The target is a HicB family antitoxin from a type II toxin-antitoxin system of Streptococcus. Its binding site spans a set of strands and the neighboring helices and loops.

Target sequence: MMLKAYPAIFHKEINGYWVEVPEFAGGTQGGNFEEAMMNAQEFLQAILETHQKEGITWPNPSDMEQKSCTDSSANLVKVEVHENQLKL

The starting binder is an antibody Fv: VH: QVQLVQSGAEVKKPGASVKVSCRASGYTFTDHLISWVRQAPGQGLEWMGWINPGIGYTDYSQKLQGRVTMTTDTSTNTVYMELRTLQSDDTAVYYCAREEGEGKHFYFQYGMDVWGQGTTVTVSS VL: DVVMTQSPLSLPVTLGQPASISCRSSQSLPPSQIYFGLNWFQQGPGQSPRRLIYKVSKRASGVPDRFSGSGSGTDFTLKISRVEAEDVGVYYCMQATQFTATFGGGTKVEIK

Modelled complex:
Amino acid sequence: MMLKAYPAIFHKEINGYWVEVPEFAGGTQGGNFEEAMMNAQEFLQAILETHQKEGITWPNPSDMEQKSCTDSSANLVKVEVHENQLKL
Amino acid sequence: QVQLVQSGAEVKKPGASVKVSCRASGYTFTDHLISWVRQAPGQGLEWMGWINPGIGYTDYSQKLQGRVTMTTDTSTNTVYMELRTLQSDDTAVYYCAREEGEGKHFYFQYGMDVWGQGTTVTVSS
Amino acid sequence: DVVMTQSPLSLPVTLGQPASISCRSSQSLPPSQIYFGLNWFQQGPGQSPRRLIYKVSKRASGVPDRFSGSGSGTDFTLKISRVEAEDVGVYYCMQATQFTATFGGGTKVEIK
């Protein structure tokens, strides 16, 4: 059982945060940073459960760094997910 | 029932702009991204970009970057797509389409589950 | 940057016979992006597109089981086991990676 952390790009907007998770071509949102972070963890848990159900190997997290963000209002965050929290 | 209803046909001259509306009903407007896709006569589908209706975040195709703007009006559950500096090869049917999601989460792998009826835009001199 | 190439461009078929449509991506993207982000759409004459298949092989709601999708890597296939008259139209594959979408060029299915 391993902790994995995937890069996510948090875009601060006037009305909250838009969150992109490049590894999985998807994302989430939140009205503030704490909500957006919690939703990003839920997003990762859900999509990784689908990987396990479909028999698809979890991708290795990329080595994306903050300097790769082209949006000045964006922050790279490594979002943790625990295998033992998946519902299968 | 989930519906996307678009504004009527437009005829424009080269150099003008067009703004197409897409009104959503039957679901929570801010729970789904809206994509725009166009189709020139006798041609295939071309993705133009998407908007998050709640936050207003957008992503446009590289080809159209700088010419397209998408906005929303959450009081009327309506998305707008404006295309500027029109040329004759912008003649197409323009579709809005809802991206499938699960509440606050967006999963582009599911694709577009509900499509508008299309809006014909003709650019002629 | 990902180009989706469909073949054939035109597919005349006999009613009741199988049909097969190919879609190839220009690059092999990570399985989580390509495998989950490969969709098929159908557009009947004068109609809006409708989703047939998502996640490579999952049928959308209301789609008959004569439609099936498969594939991996760079090569994907849509099959119609027994073509019916209502199946005429243009079929498009689509991939979605890194928050962008790319359609294939389309395959026109006609009854011969």

The strands present Trp18 and the stretch from Ala25 to Gln29, while the helices offer Glu42, Phe43, Ile47 and Glu54. Binder residues are marked heavy or light, unmarked residues belong to the target, and numbering is sequential along each chain. Every structure and outcome here is a model's prediction, not an experimental finding. Each step modifies the best design so far, called the reference.

## Step 1

We change heavy leucine 33 to isoleucine, heavy histidine 105 to glutamate and heavy glutamine 109 to aspartate. The leucine rests on Trp18, the histidine hydrogen-bonds to Thr28 and touches Asn39, Glu42 and Phe43, and the glutamine only grazes the target.

I'd call this trio a big loser for predicted binding. No reliable pose emerges, though repulsion between the added acids and this acidic site is plausible.

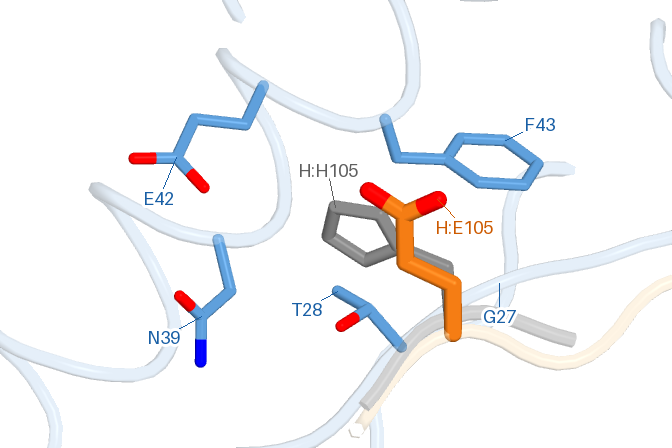
Heavy histidine 105 to glutamate near Thr28 and Glu42, with the old side chain gray, the new one orange and target residues blue. Dashes in these pictures mark polar contacts in a single prediction; the text counts only contacts that most of the models share.

## Step 2

The changes are heavy tyrosine 57 to tryptophan and heavy histidine 105 to threonine. The tyrosine touches His11, Glu13 and Trp18, while the histidine bridges strand and helix.

Once they are introduced, the predicted interaction weakens. The tryptophan loses His11, the threonine keeps only Phe43, and heavy Lys104 loses its salt bridge to Glu42. Threonine may be too short to span the gap.

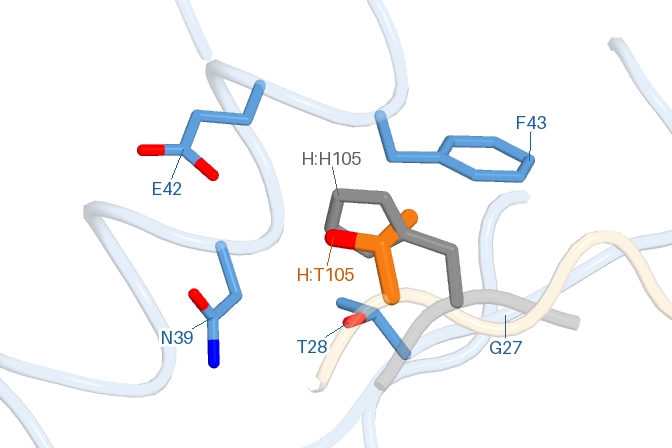
Heavy histidine 105 to threonine, with Thr28, Glu42 and Phe43.

## Step 3

Here we take heavy aspartate 31 to asparagine, heavy tyrosine 107 to leucine and light lysine 58 to asparagine. The aspartate has no lasting contact, the tyrosine meets Phe43, and the lysine pairs with Glu54.

The variant's modelled engagement likely remains steady, so the reference stands. Leucine still reaches Phe43, and neither asparagine engages, suggesting that this salt bridge is dispensable.

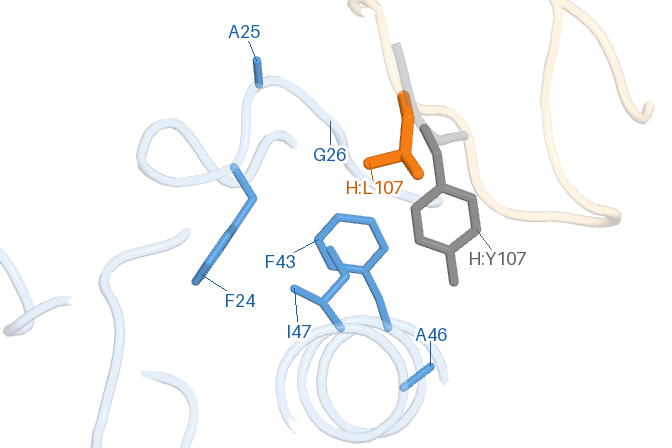
Heavy tyrosine 107 to leucine, with Phe43 and Ile47.

## Step 4

We change heavy phenylalanine 106 to tyrosine, heavy tyrosine 107 to aspartate and light phenylalanine 36 to leucine. Heavy Phe106 lies against Trp18 and Gln29, heavy Tyr107 against Phe43, and light Phe36 against Thr50, His51 and Ile56.

I'd call the combination a predicted loser. The new tyrosine adds hydrogen bonds to Trp18 and the Val19 backbone, but the aspartate only brushes Phe43 and the leucine disengages. Lost helix packing probably outweighs the gains.

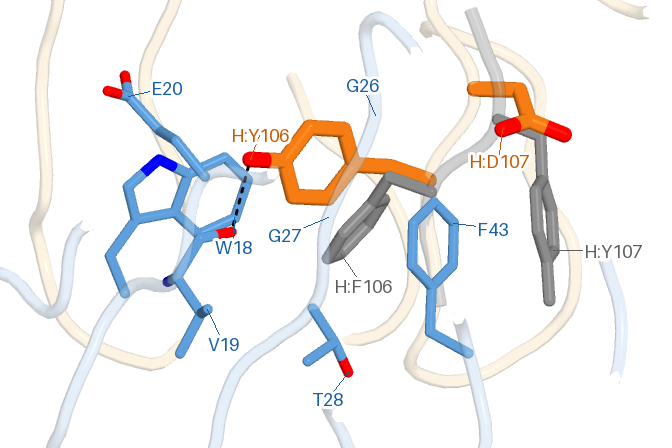
Heavy phenylalanine 106 to tyrosine and heavy tyrosine 107 to aspartate, with Trp18, Val19 and Phe43.

## Step 5

Neighbors change together: heavy lysine 104 to leucine, heavy histidine 105 to tyrosine and heavy phenylalanine 106 to alanine. Their partners include Glu42, Thr28 and Trp18, respectively.

With these in place, the computed interaction weakens. The pose shifts, the Glu42 salt bridge and a backbone hydrogen bond to Gly27 vanish, and Trp18 loses packing partners. Removing the phenyl ring may unseat the loop.

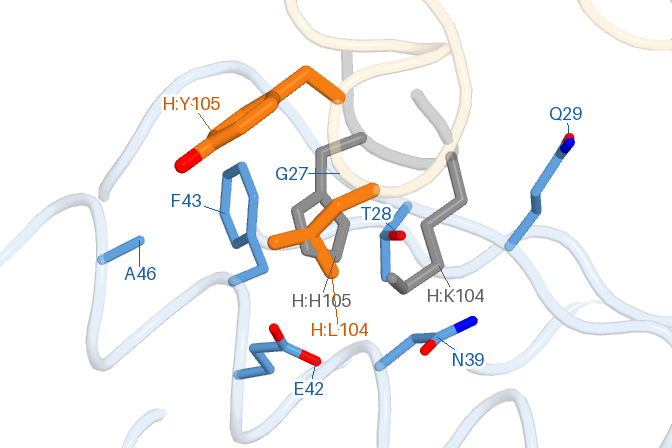
Heavy histidine 105 to tyrosine and heavy lysine 104 to leucine, with Thr28, Glu42 and Phe43.

## Step 6

We take heavy isoleucine 55 to asparagine, heavy lysine 104 to serine and heavy phenylalanine 106 to asparagine. Both hydrophobic residues touch Trp18 and Gln29, and the lysine pairs with Glu42.

This variant's predicted engagement fades sharply. Heavy Asn55 scarcely reaches the target, the serine lets go, and heavy Asn106 turns to Thr28 and Phe43. These small polar groups probably cover Trp18 poorly.

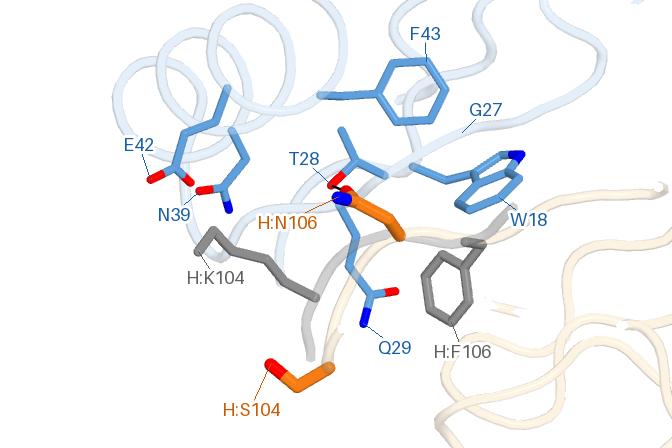
Heavy phenylalanine 106 to asparagine and heavy lysine 104 to serine, with Trp18, Thr28 and Glu42.

## Step 7

The changes are heavy isoleucine 55 to valine and heavy glutamate 102 to leucine. The isoleucine touches Glu13, Trp18 and Gln29, while the glutamate has no stable partner.

I'd call this pair a winner for predicted binding, and it becomes the reference. Valine keeps Glu13 and bonds to Gln29 through its backbone. Leucine settles on Ala46 and Ile47, so covering this hydrophobic patch may help, although neither change is tested alone.

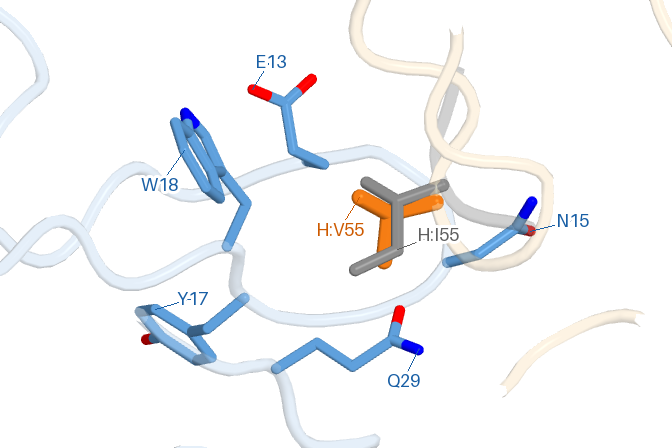
Heavy isoleucine 55 to valine, with Glu13, Trp18 and Gln29.

## Step 8

We change heavy histidine 105 to threonine and light phenylalanine 99 to histidine. Heavy His105 bonds to Thr28, and light Phe99 covers Trp18, Glu20, Ala25 and Gly26.

Once both are introduced, the modelled interaction weakens. The new residues merely skim the target, and heavy Lys104 again loses Glu42. Both positions seem to need more bulk than these replacements supply.

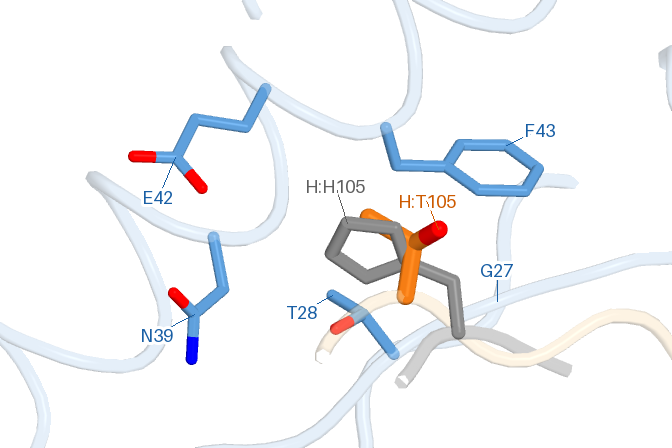
Heavy histidine 105 to threonine, with Gly27, Thr28 and Asn39.

## Step 9

Here we take heavy histidine 105 to tyrosine, light tyrosine 35 to asparagine and light lysine 55 to arginine. The histidine links Thr28 to the helix, light Tyr35 touches His51 and Ile56, and the lysine pairs with Glu54.

Predicted engagement likely holds steady, and the reference stays. Heavy Tyr105 bonds to Glu42 and lies against Phe43 and Ala46, arginine preserves the salt bridge, and asparagine loses contact. Another polar ring can apparently stand in for histidine.

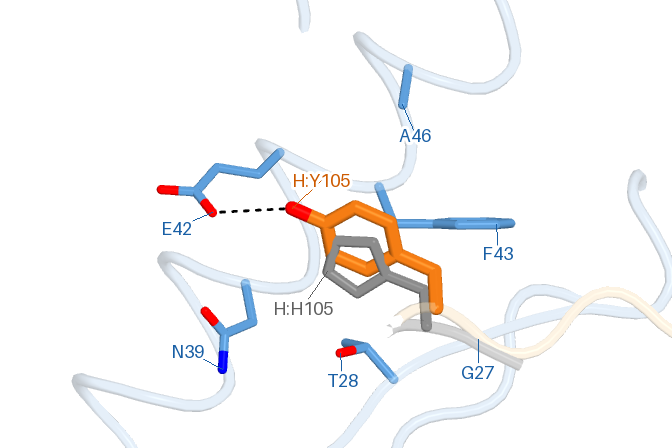
Heavy histidine 105 to tyrosine, with Glu42, Phe43 and Ala46.

## Step 10

We change heavy tyrosine 57 to aspartate, heavy leucine 102 to phenylalanine and heavy histidine 105 to threonine. The tyrosine rests on Trp18, the leucine on Ala46 and Ile47, and the histidine between Thr28 and Phe43.

I'd call this set a severe loser in the prediction. There is no trustworthy pose to explain why, though the threonine recurs from earlier losing variants.

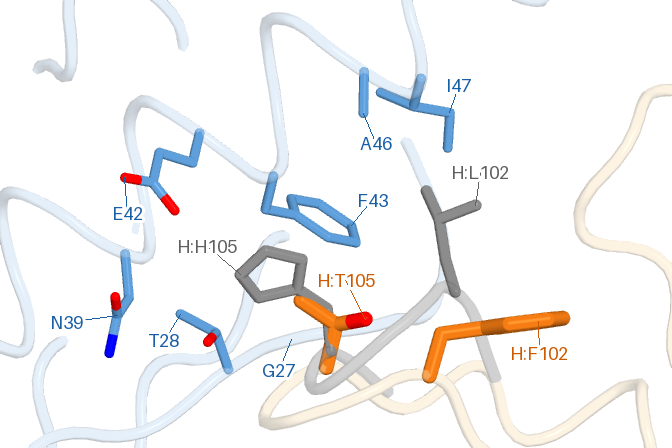
Heavy histidine 105 to threonine and heavy leucine 102 to phenylalanine, with Thr28, Phe43 and Ile47.

## Step 11

The changes are heavy histidine 105 to tyrosine, heavy phenylalanine 106 to asparagine and light tyrosine 35 to leucine. The heavy pair grips Trp18, Gly27 to Gln29 and the helix, while light Tyr35 touches His51 and Ile56.

Once they are made, the predicted interaction weakens greatly, leaving no dependable pose. Since step 9 tolerates heavy Tyr105 and the loss of light Tyr35, suspicion falls on removing heavy Phe106.

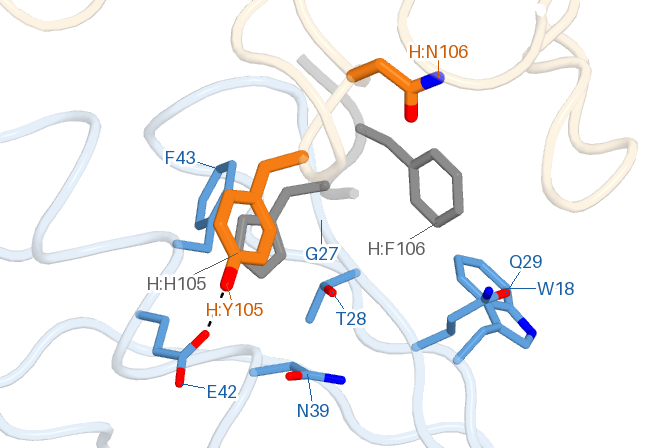
Heavy histidine 105 to tyrosine and heavy phenylalanine 106 to asparagine, with Trp18, Gly27 and Thr28.

## Step 12

We take heavy valine 55 to glutamine, heavy tyrosine 57 to methionine and heavy histidine 105 to tyrosine. The valine meets Glu13 and Gln29, heavy Tyr57 meets Trp18, and the histidine bonds to Thr28.

The variant's computed engagement likely fades. Glutamine and methionine both touch Trp18, and heavy Tyr105 bonds to Glu42 instead of Thr28. These contacts do not clearly explain the decline.

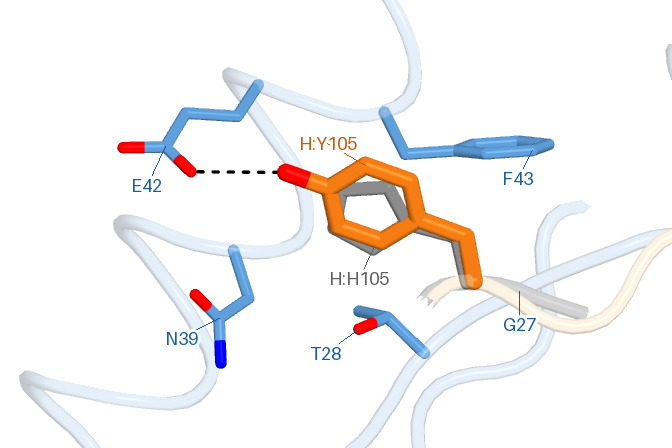
Heavy histidine 105 to tyrosine, with Thr28, Asn39 and Glu42.

## Step 13

We change heavy tyrosine 57 to arginine, heavy tyrosine 107 to arginine and light tyrosine 35 to lysine. The first ring touches Trp18, the second Phe24, Phe43 and Ile47, and the third His51 and Ile56.

I'd call this neutral for predicted binding, and it is not carried forward. Heavy Arg57 keeps Trp18 and pairs with Glu13, heavy Arg107 keeps Ile47 and bonds to the Phe24 backbone, and the lysine moves to Glu23. Polar gains may offset lost packing.

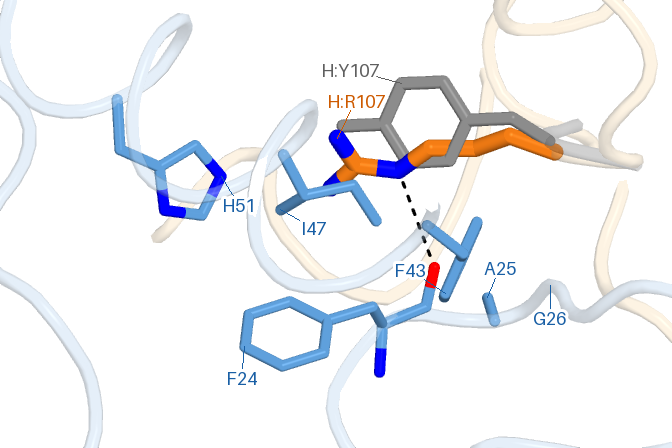
Heavy tyrosine 107 to arginine, with Phe24, Phe43 and Ile47.

## Step 14

The changes are heavy valine 55 to glycine and heavy lysine 104 to glycine. The valine contacts Glu13 and Gln29, and the lysine bonds to Asn39 and Glu42.

With both introduced, the modelled interaction weakens. Neither glycine makes much contact, and the binder shifts. Lost side chains and a more flexible backbone could both contribute.

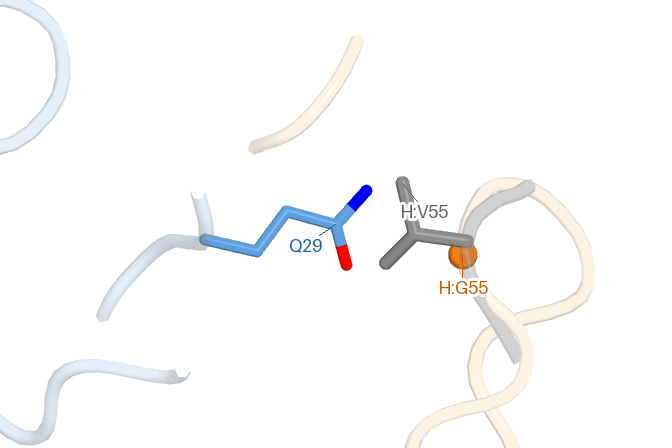
Heavy valine 55 to glycine near Gln29, with the old binder laid onto the new pose.

## Step 15

We take heavy tyrosine 57 to aspartate and light phenylalanine 99 to arginine. Both rings touch Trp18, and the phenylalanine also covers Glu20, Ala25 and Gly26.

This variant's expected engagement fades steeply. Arginine pairs with Glu20 but gives up the remaining packing, while aspartate bonds to Trp18 but sits close to Glu13. Charge repulsion and lost aromatic cover are likely costs.

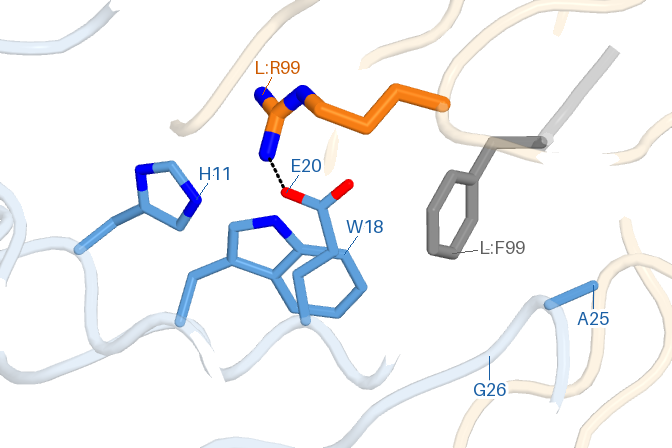
Light phenylalanine 99 to arginine, with Trp18 and Glu20.

## Step 16

We change heavy asparagine 52 to threonine, heavy phenylalanine 108 to proline and light phenylalanine 99 to tyrosine. The asparagine grazes Trp18 and Gln29, heavy Phe108 shares a backbone hydrogen bond with Ala25, and light Phe99 covers the patch around Glu20.

I'd call the trio a predicted winner, and it becomes the reference. Threonine sits against Trp18, and tyrosine retains the ring's packing while bonding to the Val21 and Gly26 backbones. Together these may outweigh the Ala25 bond lost with proline.

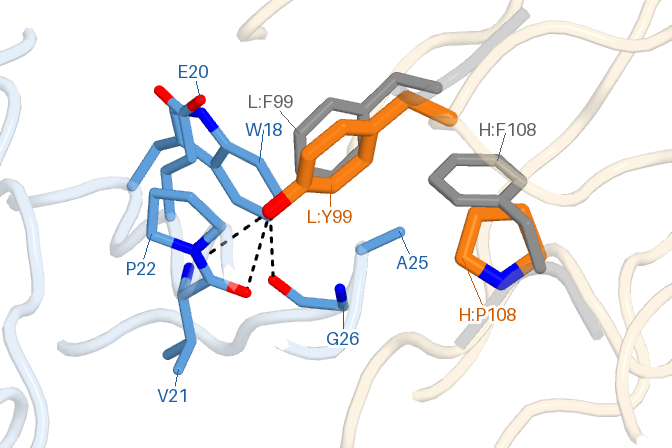
Light phenylalanine 99 to tyrosine and heavy phenylalanine 108 to proline, with Val21, Ala25 and Gly26.

## Step 17

The changes are heavy leucine 102 to phenylalanine, heavy tyrosine 110 to proline and light tyrosine 35 to phenylalanine. The leucine covers Phe43, Ala46 and Ile47, heavy Tyr110 brushes Thr50, and light Tyr35 now bonds to Glu54.

Once they are introduced, the predicted interaction weakens. Heavy Phe102 reaches nothing new, light Phe35 moves to Phe24, and heavy Gln109 loses its bond to the Phe24 backbone. The proline, itself out of contact, may distort the loop.

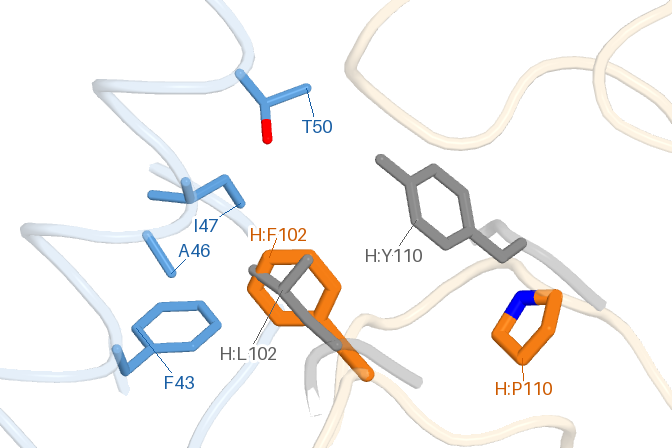
Heavy leucine 102 to phenylalanine and heavy tyrosine 110 to proline, with Phe43, Ile47 and Thr50.

## Step 18

We take heavy valine 55 to glutamine, heavy tyrosine 57 to arginine and light tyrosine 99 to tryptophan. All three touch Trp18, and the valine also meets Glu13, Gly16 and Tyr17.

The variant's modelled engagement likely intensifies, making it the reference. Glutamine bonds to the Asn15 and Gly16 backbones, arginine pairs with Glu13, and tryptophan preserves the packing without tyrosine's hydrogen bonds. The glutamine also appears in a losing set and the arginine in a neutral one, so the benefit may depend on context.

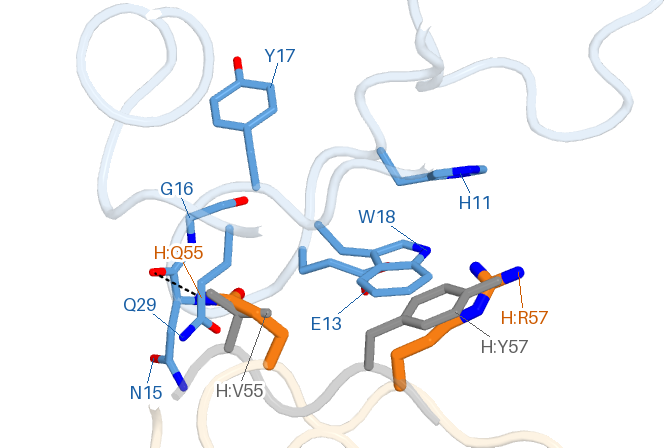
Heavy valine 55 to glutamine and heavy tyrosine 57 to arginine, with Glu13, Asn15, Gly16 and Trp18.

## What the target wants

The best design carries the changes from steps 7, 16 and 18, and is predicted to bind far better than the start.

Final sequence: VH: QVQLVQSGAEVKKPGASVKVSCRASGYTFTDHLISWVRQAPGQGLEWMGWITPGQGRTDYSQKLQGRVTMTTDTSTNTVYMELRTLQSDDTAVYYCAREEGLGKHFYPQYGMDVWGQGTTVTVSS VL: DVVMTQSPLSLPVTLGQPASISCRSSQSLPPSQIYFGLNWFQQGPGQSPRRLIYKVSKRASGVPDRFSGSGSGTDFTLKISRVEAEDVGVYYCMQATQWTATFGGGTKVEIK

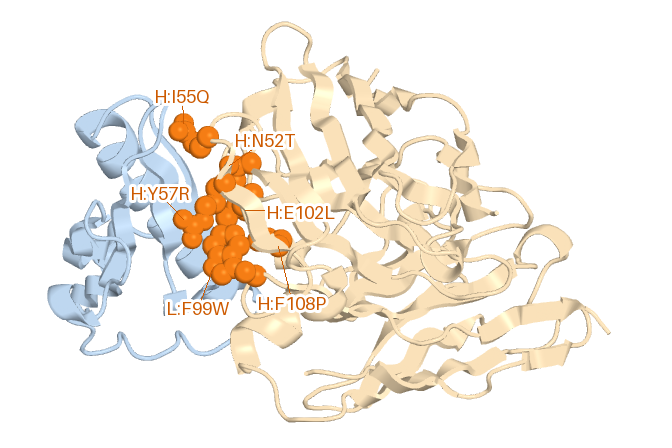
The whole final complex, with the target pale blue, the binder pale orange and side chains that differ from the start as orange spheres.

The predictions favor surrounding Trp18 with aromatic rings: heavy Trp50, heavy Phe106, and tyrosine or tryptophan at light 99. Nearby, they favor heavy Gln55 reaching the target's loop backbone together with heavy Arg57 facing Glu13.

Along the helices, they favor leucine at heavy 102 on the hydrophobic patch, lysine at heavy 104 opposite Glu42, and a polar ring, most reliably histidine, at heavy 105. Light 35 tolerates variety, and heavy 107 accepts leucine or arginine.

The changes to avoid, all judged in combinations, are acids at heavy 57, 105 or 107, small side chains at heavy 104 to 106, and histidine or arginine at light 99. In these models, a new hydrogen bond or salt bridge is most promising when the packing around it survives.